# Mutating a minibinder against an HPt domain

A lone arginine supplies the positive charge in a site otherwise made of small, hydrophobic, polar and acidic residues. The site lies on the target, an HPt domain-containing protein from Roseibaca ekhonensis, and the binder is a helical protein of 90 residues.

Target sequence: MVGPEHQMALLEQVRADLRRCSEVFDTSLERAPADRELPLLCSAAHEVKGLAATIGASGLVDIAKQVERACTDQDATALSLLLPDIAQRTGLTAQSIADMVQAT

Starting binder sequence: SKIEELYQKVLKSVPEEDRFEVRLQFMAIFMLLKKLVREARESGTEEAKQKARDYLEKRRRQLKQLYPEQKEEIDEIIDYIQKKVEEELS

Structure prediction before any mutation:
């Protein structure tokens, strides 16, 4: 039977992966739309989609799908609207997991 | 309880797809804030007390930024939590 320490390790890995993806989004926000690395953004959004689905964060899944689509469509306007939101949601999800670990 | 009533009010006010994320954020707040308040009571220092207050205000700001249509519901529960924190710290 999988015990609490395996569940905590999974949460910590999810947190670390979400933080890494959040940094990709934050870095992209610091650049002009033309300088964004769309394959990197798409890969990060795809990863967030899987991580969010794993933990049941369906709102985060939805925005990650939209970012993936915007990258595929090379839709710079959509990305400029979506990136602040996905960066914030991803970062706060990671921070909330970190806070729970710190409280334990 | 009053805290549970206000918490359910926030949950019902956000879109269904966001409810897990809201639950995760409040779980983190309840757990870490409880620890910070306990540490402040044990040390008695104003620095530790202010750390607990600053954490709660940071989370209020983050929640209102993420859920701007629910600012009133968020302020209502965070105000109540703030009141309980000040009672514990006095």
């Amino acid at each position: 039977m999988v015990g609490p320490e395996h569940q905590m390790a999974l949460l910590e890995q999810v947190r670390a992966d979400l933080r890494r993806c959040s940094e990709v989004f934050d870095t992209s926000l610091e650049r002009a739309p033309a300088d964004r690395e769309l394959p990197l953004l798409c890969s990060a959004a795809h990863e967030v989609k899987g991580l969010a689905a794993t933990i049941g964060a369906s709102g985060l899944v939805d925005i990650a799908k939209q970012v993936e689509r915007a990258c595929t469509d090379q839709d710079a306007t959509a990305l400029s609207l979506l990136l602040p939101d996905i960066a914030q949601r991803t970062g706060l999800t990671a921070q909330s997991i970190a806070d729970m670990v710190q409280a334990t | 309880s009053k805290i549970e009533e206000l918490y359910q009010k926030v949950l019902k006010s956000v879109p269904e797809e966001d409810r897990f994320e809201v639950r995760l954020q409040f779980m983190a707040i309840f757990m870490l804030l409880k620890k910070l308040v306990r540490e402040a009571r044990e040390s008695g220092t104003e620095e530790a007390k202010q750390k607990a207050r600053d954490y709660l205000e940071k989370r209020r700001r983050q929640l209102k930024q993420l859920y701007p249509e629910q600012k009133e519901e968020i302020d209502e529960i965070i105000d109540y939590i703030q009141k309980k924190v000040e009672e514990e710290l006095s």

The arginine, R89, belongs to a helical stretch of the target that also presents L92, S96, D99 and M100. A neighbouring patch runs from I55 through a short loop to D62. The binder meets these surfaces with its second and third helices.

All structures and binding outcomes here are computed, not measured. Each candidate is made from the baseline, the best design so far, and compared with it. Mutations always refer to the binder.

1. Relative to the starting baseline, the candidate with E21T and M27F is predicted to bind far worse. Binder E21 packs against target A57 and forms a salt bridge with R89, whereas the short, neutral threonine only grazes A57 and T93. F27 rests on target M100, as the methionine does. The lost charge pair is a plausible cause, although the two mutations cannot be separated. Neither is kept.

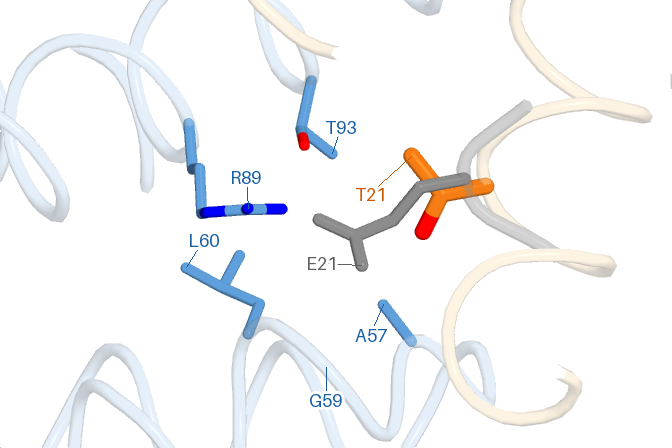
E21T near target A57, R89 and T93, with the old side chain in gray, the new one in orange and target residues in blue. These views use one predicted model apiece and draw its polar contacts as dashes; the discussion ignores those that don't recur across predictions.

2. With M31Y and L32W, predicted binding weakens sharply. In the baseline, binder M31 lies against target M100 and A103, and L32 against D99, Q102 and A103. The candidate yields no reliable complex, so its contacts are unknown. Bulky, rigid rings may fit poorly where aliphatic chains sit, and the baseline stands.

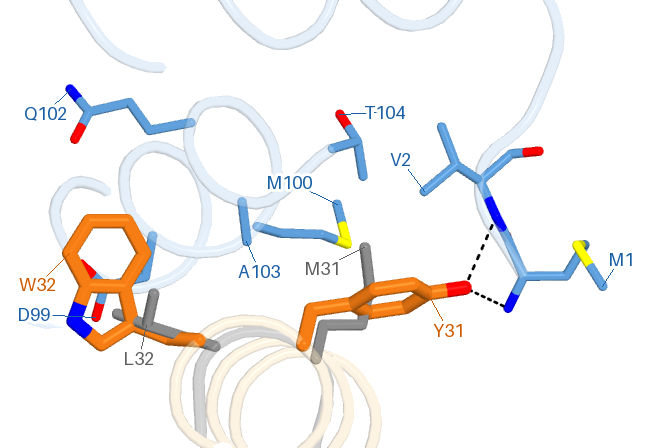
M31Y and L32W with target D99, M100, Q102 and A103.

3. The pair E17K and Q65S is a predicted gain for binding. Binder E17 sits close to a like charge, target D62. Lysine turns that repulsion into a salt bridge and keeps the backbone hydrogen bond with G59. On the third helix, S65 hydrogen-bonds to target Q88, which the glutamine scarcely reaches, and binder L24 also gains packing on T93. Either mutation could contribute, and both enter the baseline.

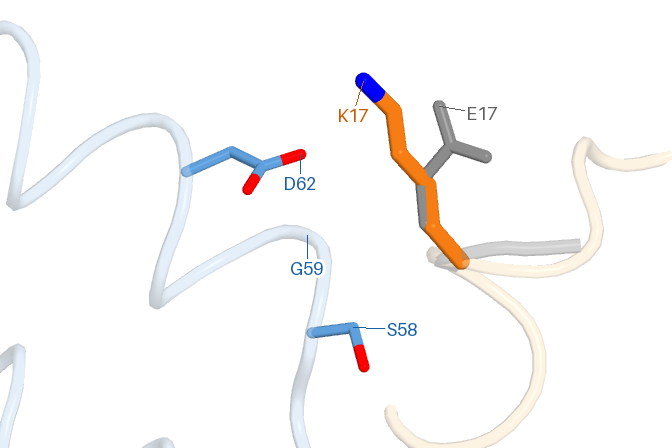
E17K beside target S58, G59 and D62.

4. The next candidate carries Q25M and is expected to bind about as strongly as the baseline. Binder Q25 only brushes target L92 and S96, and methionine brushes S96 alone. Neither side chain appears to contribute much in this arrangement, so Q25 stays.

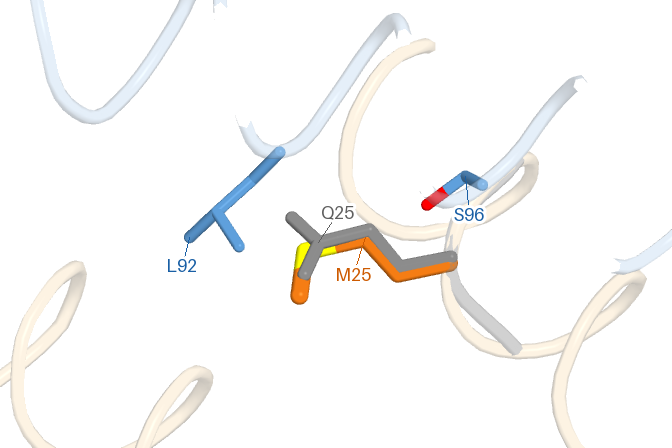
Q25M near target L92 and S96.

5. Modelled engagement of the target by the E21P and Y55H variant falls steeply. Baseline E21 hydrogen-bonds to the backbone of target L60 as well as pairing with R89, while binder Y55 packs on D99 and hydrogen-bonds to it. No dependable pose emerges. Proline lacks the charge and can distort a helix, and histidine has less reach than tyrosine, so either could be responsible. Both are dropped.

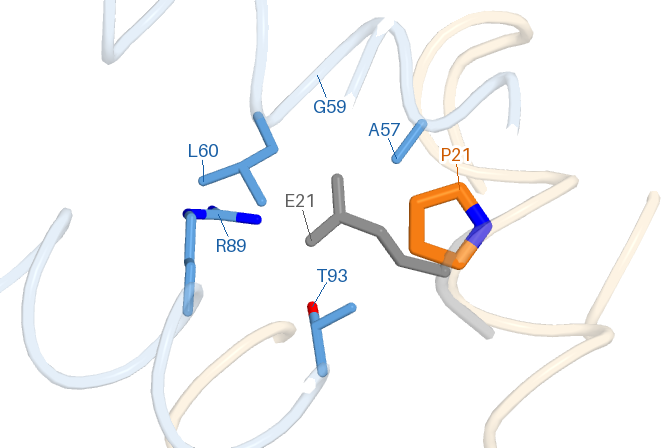
E21P with target A57, L60 and R89.

6. Compared with the baseline, the M31K candidate is predicted to bind worse. Methionine packs against target M100 and A103, but lysine makes only glancing contact with them, and binder E21 loses its hydrogen bond to the L60 backbone. This single mutation suggests that the hydrophobic patch suits a nonpolar chain better than a charged one of similar length. M31 is retained.

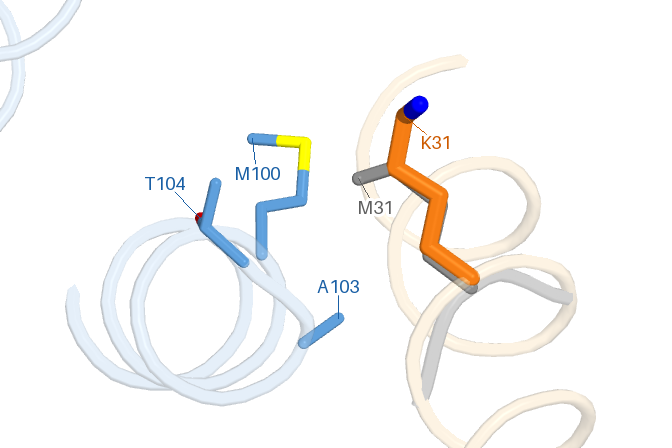
M31K beside target M100, A103 and T104.

7. With F20I, predicted binding improves. Phenylalanine covers target I55, G56 and A57, while isoleucine packs on only the loop residues G56 and A57. Binder L24 also loses its packing on T93, S96 and M100. These thinner contacts do not explain the gain, although a compact side chain may sit more easily against the loop. I20 joins the baseline.

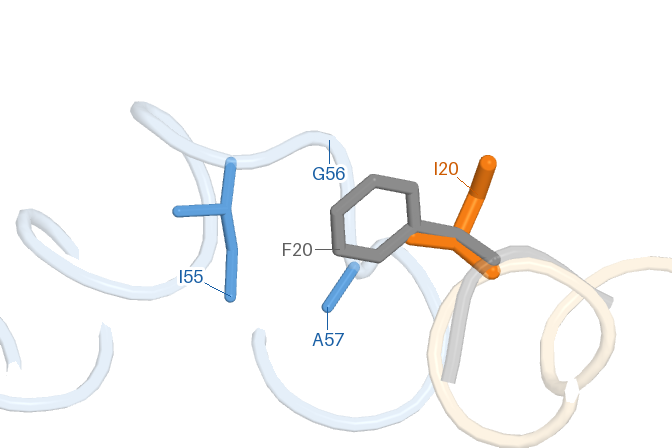
F20I against target I55, G56 and A57.

8. Together, L32M and K71A are about neutral for predicted binding. M32 keeps the leucine's packing on target D99 and Q102 but not on A103, and binder K35 loses its hydrogen bond to the Q102 backbone. Position 71, on the fourth helix, has no persistent target contact in either form. The small losses seem tolerable, but neither mutation is adopted.

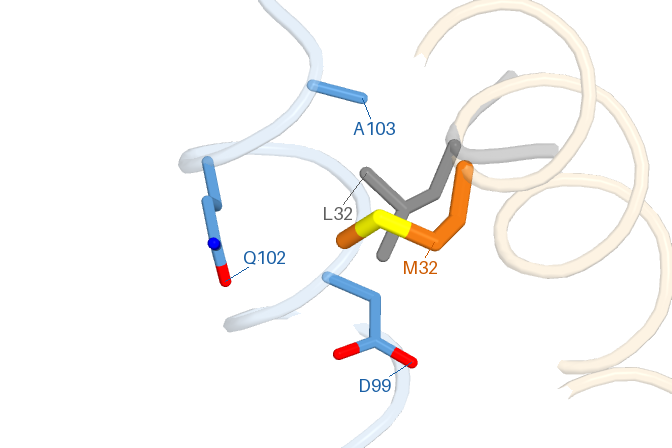
L32M with target D99, Q102 and A103.

9. A candidate combining S65L and L66T is predicted to bind more weakly than the baseline. Leucine has no hydroxyl, and position 65 now hydrogen-bonds to target Q88 through its backbone. T66 packs on L92 instead of the Q88 and R89 covered by L66. Binder Q25 gains packing on L92, apparently too little to compensate. Either mutation may be costly, and both are discarded.

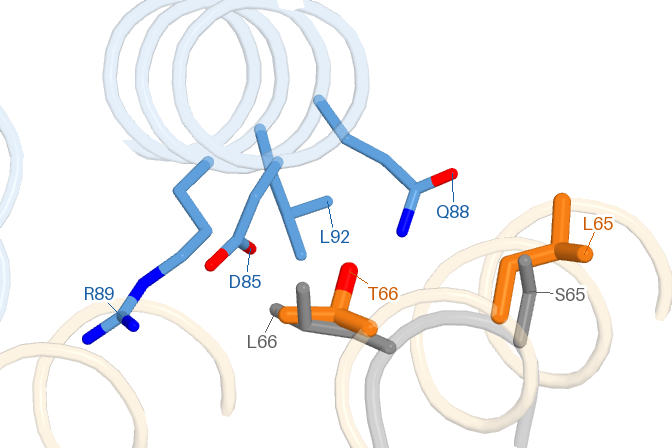
S65L and L66T near target Q88, R89 and L92.

10. Modelled engagement by the L24I variant is essentially unchanged. Binder L24 now lies only loosely against target I55, T93, S96 and M100, and isoleucine is similarly loose against I55, S96 and M100. Moving the side chain's branch point produces no firm packing here, and the baseline keeps leucine.

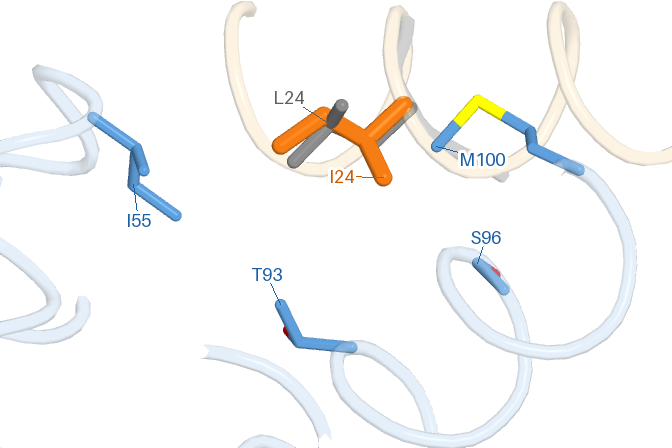
L24I among target I55, T93, S96 and M100.

11. Relative to the baseline, A28Y with R59Y is expected to bind far worse. Binder A28 packs directly on target S96, while R59 hydrogen-bonds to S96 and forms a salt bridge with D99. The candidate has no credible docked structure. A ring at position 28 may crowd the target helix, and tyrosine at 59 cannot supply the positive charge. Neither is carried forward.

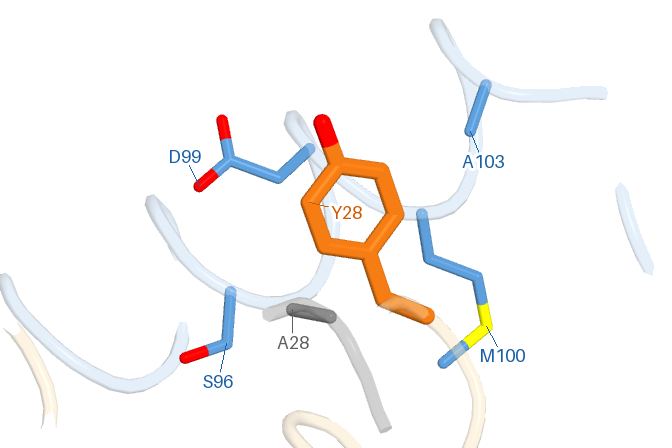
A28Y with target S96, D99 and M100.

12. With L24I and A28G, predicted binding improves. G28 only skims target S96, D99 and M100, but I24 now packs on T93 and M100. The backbones of binder I24 and Q25 hydrogen-bond to S96, and Q25 both packs on L92 and hydrogen-bonds to its backbone. Because L24I alone is neutral in candidate 10, the gain seems to require glycine, alone or in concert with isoleucine. Removing the methyl group may let the helices settle closer. Both mutations enter the baseline.

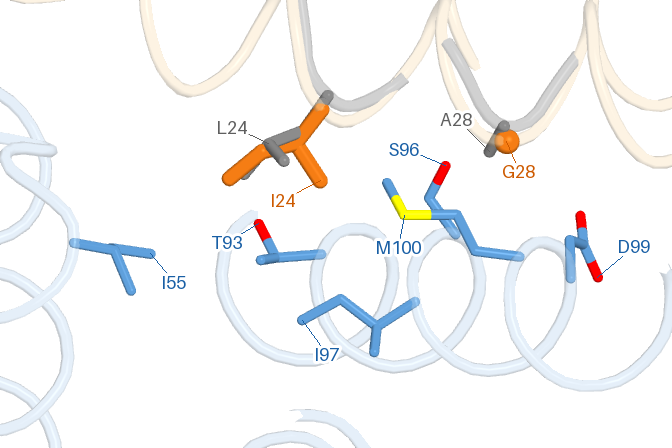
L24I and A28G facing target T93, S96, D99 and M100.

13. The combination of I20F and Y80A is a predicted loss for binding. The restored phenylalanine packs on target I55 and G56 rather than G56 and A57. Binder position 80 has no lasting target contact, although removing its tyrosine could affect the fold. The result agrees with candidate 7 without isolating position 20, and the baseline is unchanged.

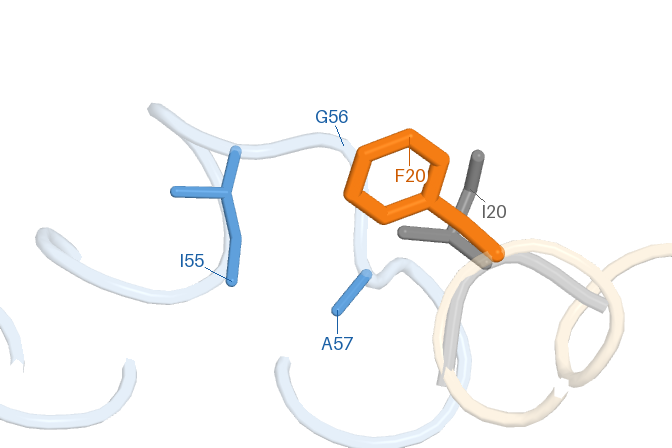
I20F against target I55, G56 and A57.

14. The binder bearing M27F and Q62R is expected to bind much more weakly than the baseline. F27 still packs on target M100, and R62 on L92. Elsewhere, binder K17 loses its packing on S58, I24 its hydrogen bond to S96, and Q25 its hydrogen bond to L92. The larger side chains may disturb the close fit. M27F also appears in candidate 1, which makes it suspect, but it is never tested alone. Both mutations are set aside.

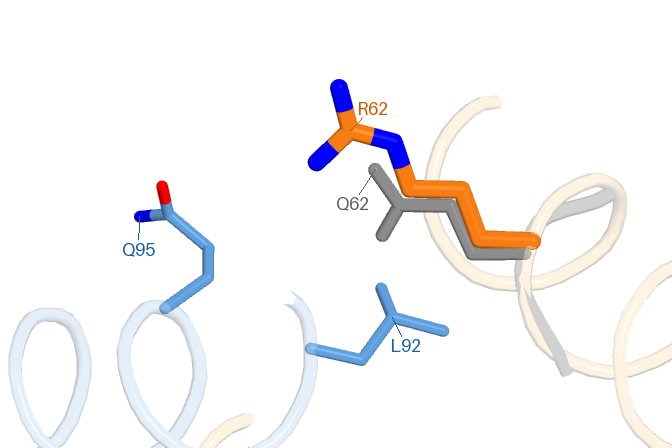
Q62R near target L92 and Q95.

15. Modelled engagement by the D18L and I24V variant stays about level. L18 gives up the aspartate's salt bridge with target R89 and lies loosely near G59 and R89. V24 keeps the backbone hydrogen bond to S96 and the packing on M100, but not that on T93, while binder K17 loses its packing on S58. The D18 salt bridge thus seems dispensable, perhaps because E21 also pairs with R89. The baseline remains.

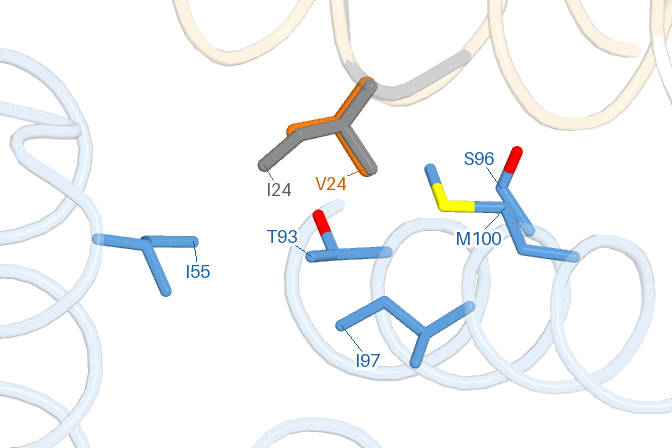
I24V with target T93, S96 and M100.

16. Against the baseline, E21Y with G28F is predicted to bind far worse. Tyrosine removes the carboxylate that links target R89 and the L60 backbone, and phenylalanine puts a ring where glycine faces S96, D99 and M100. No trustworthy complex is obtained. Lost charge and crowding are both plausible causes, and neither mutation is kept.

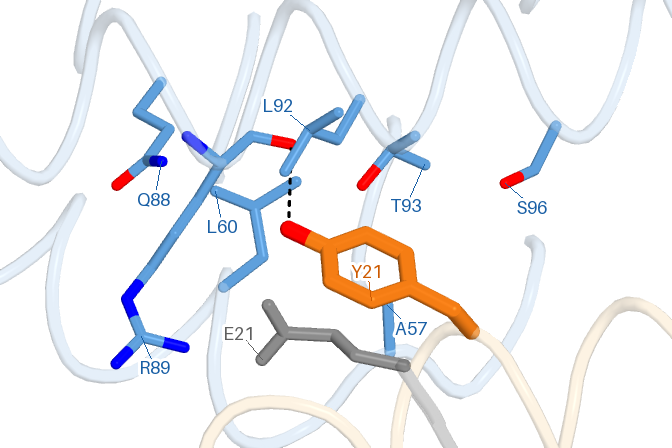
E21Y with target A57, L60, R89 and T93.

17. With E21R, predicted binding weakens drastically. The candidate has no convincing pose, but arginine would place a long, positive side chain beside target R89, where glutamate forms a salt bridge. This mutation isolates position 21. Together with the threonine, proline and tyrosine candidates, it suggests that the acidic group matters, and E21 stays.

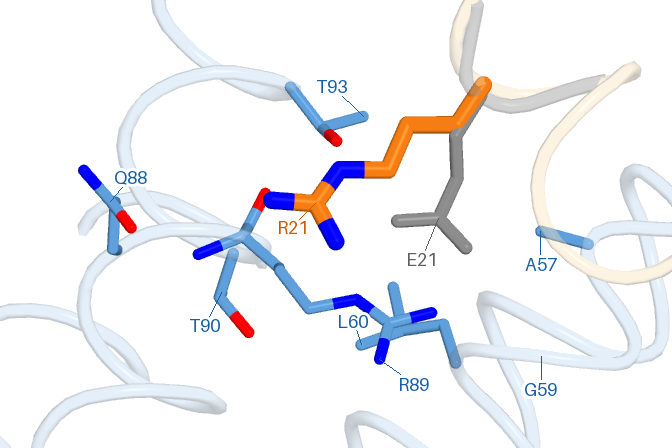
E21R laid onto the baseline's pose, near target A57, L60 and R89.

18. The pair K17L and I20F is a large predicted loss for binding. L17 keeps the backbone hydrogen bond with target G59 but loses the D62 salt bridge and the packing on S58 and G59. F20 covers I55, G56 and A57, and binder E21 loses its hydrogen bond to L60. Both mutations reverse features of earlier gains, so they may share the cost. Neither is adopted.

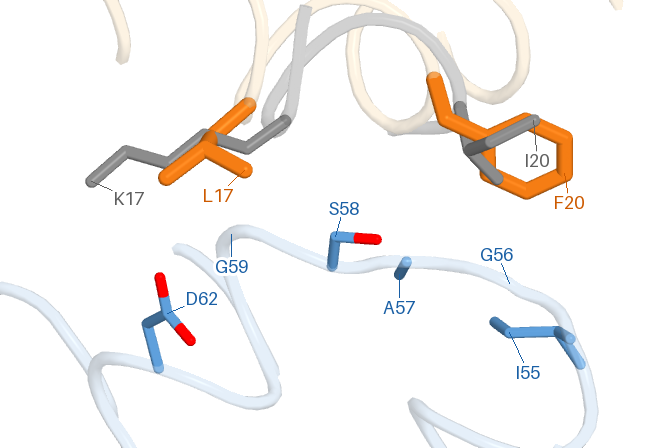
K17L and I20F along target I55 to G59 and D62.

The best design is candidate 12, which carries E17K, F20I, L24I, A28G and Q65S. Its interface is modelled with confidence, and it is predicted to bind far better than the starting binder.

Final binder sequence: SKIEELYQKVLKSVPEKDRIEVRIQFMGIFMLLKKLVREARESGTEEAKQKARDYLEKRRRQLKSLYPEQKEEIDEIIDYIQKKVEEELS

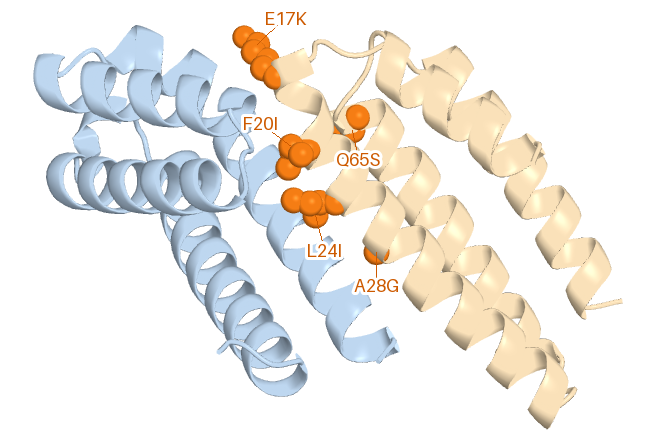
The final complex, with the target in pale blue, the binder in pale orange and side chains that differ from the start as orange spheres.

The predictions favor a binder whose second helix matches the target's charges and fits closely against it. Binder position 21 calls for glutamate, to pair with target R89 and hydrogen-bond to the L60 backbone, while the acid at 18 appears optional. Lysine at 17 complements target D62, and compact isoleucine at 20 suits the G56 and A57 loop. Opposite target S96 and M100, the preferred combination is glycine at 28 with isoleucine or valine at 24, leaving Q25 to reach L92.

Further along, the models favor methionine at binder positions 27 and 31 against target M100, and leucine or methionine at 32. On the third helix, Y55 meets target D99, R59 meets S96, Q62 meets L92, and S65 and L66 meet Q88, though none of these is tested alone. The predictions argue against replacing E21 or putting lysine at 31. With less certainty, since the evidence comes from paired mutations, they also discourage aromatic rings at 27, 28, 31 and 32.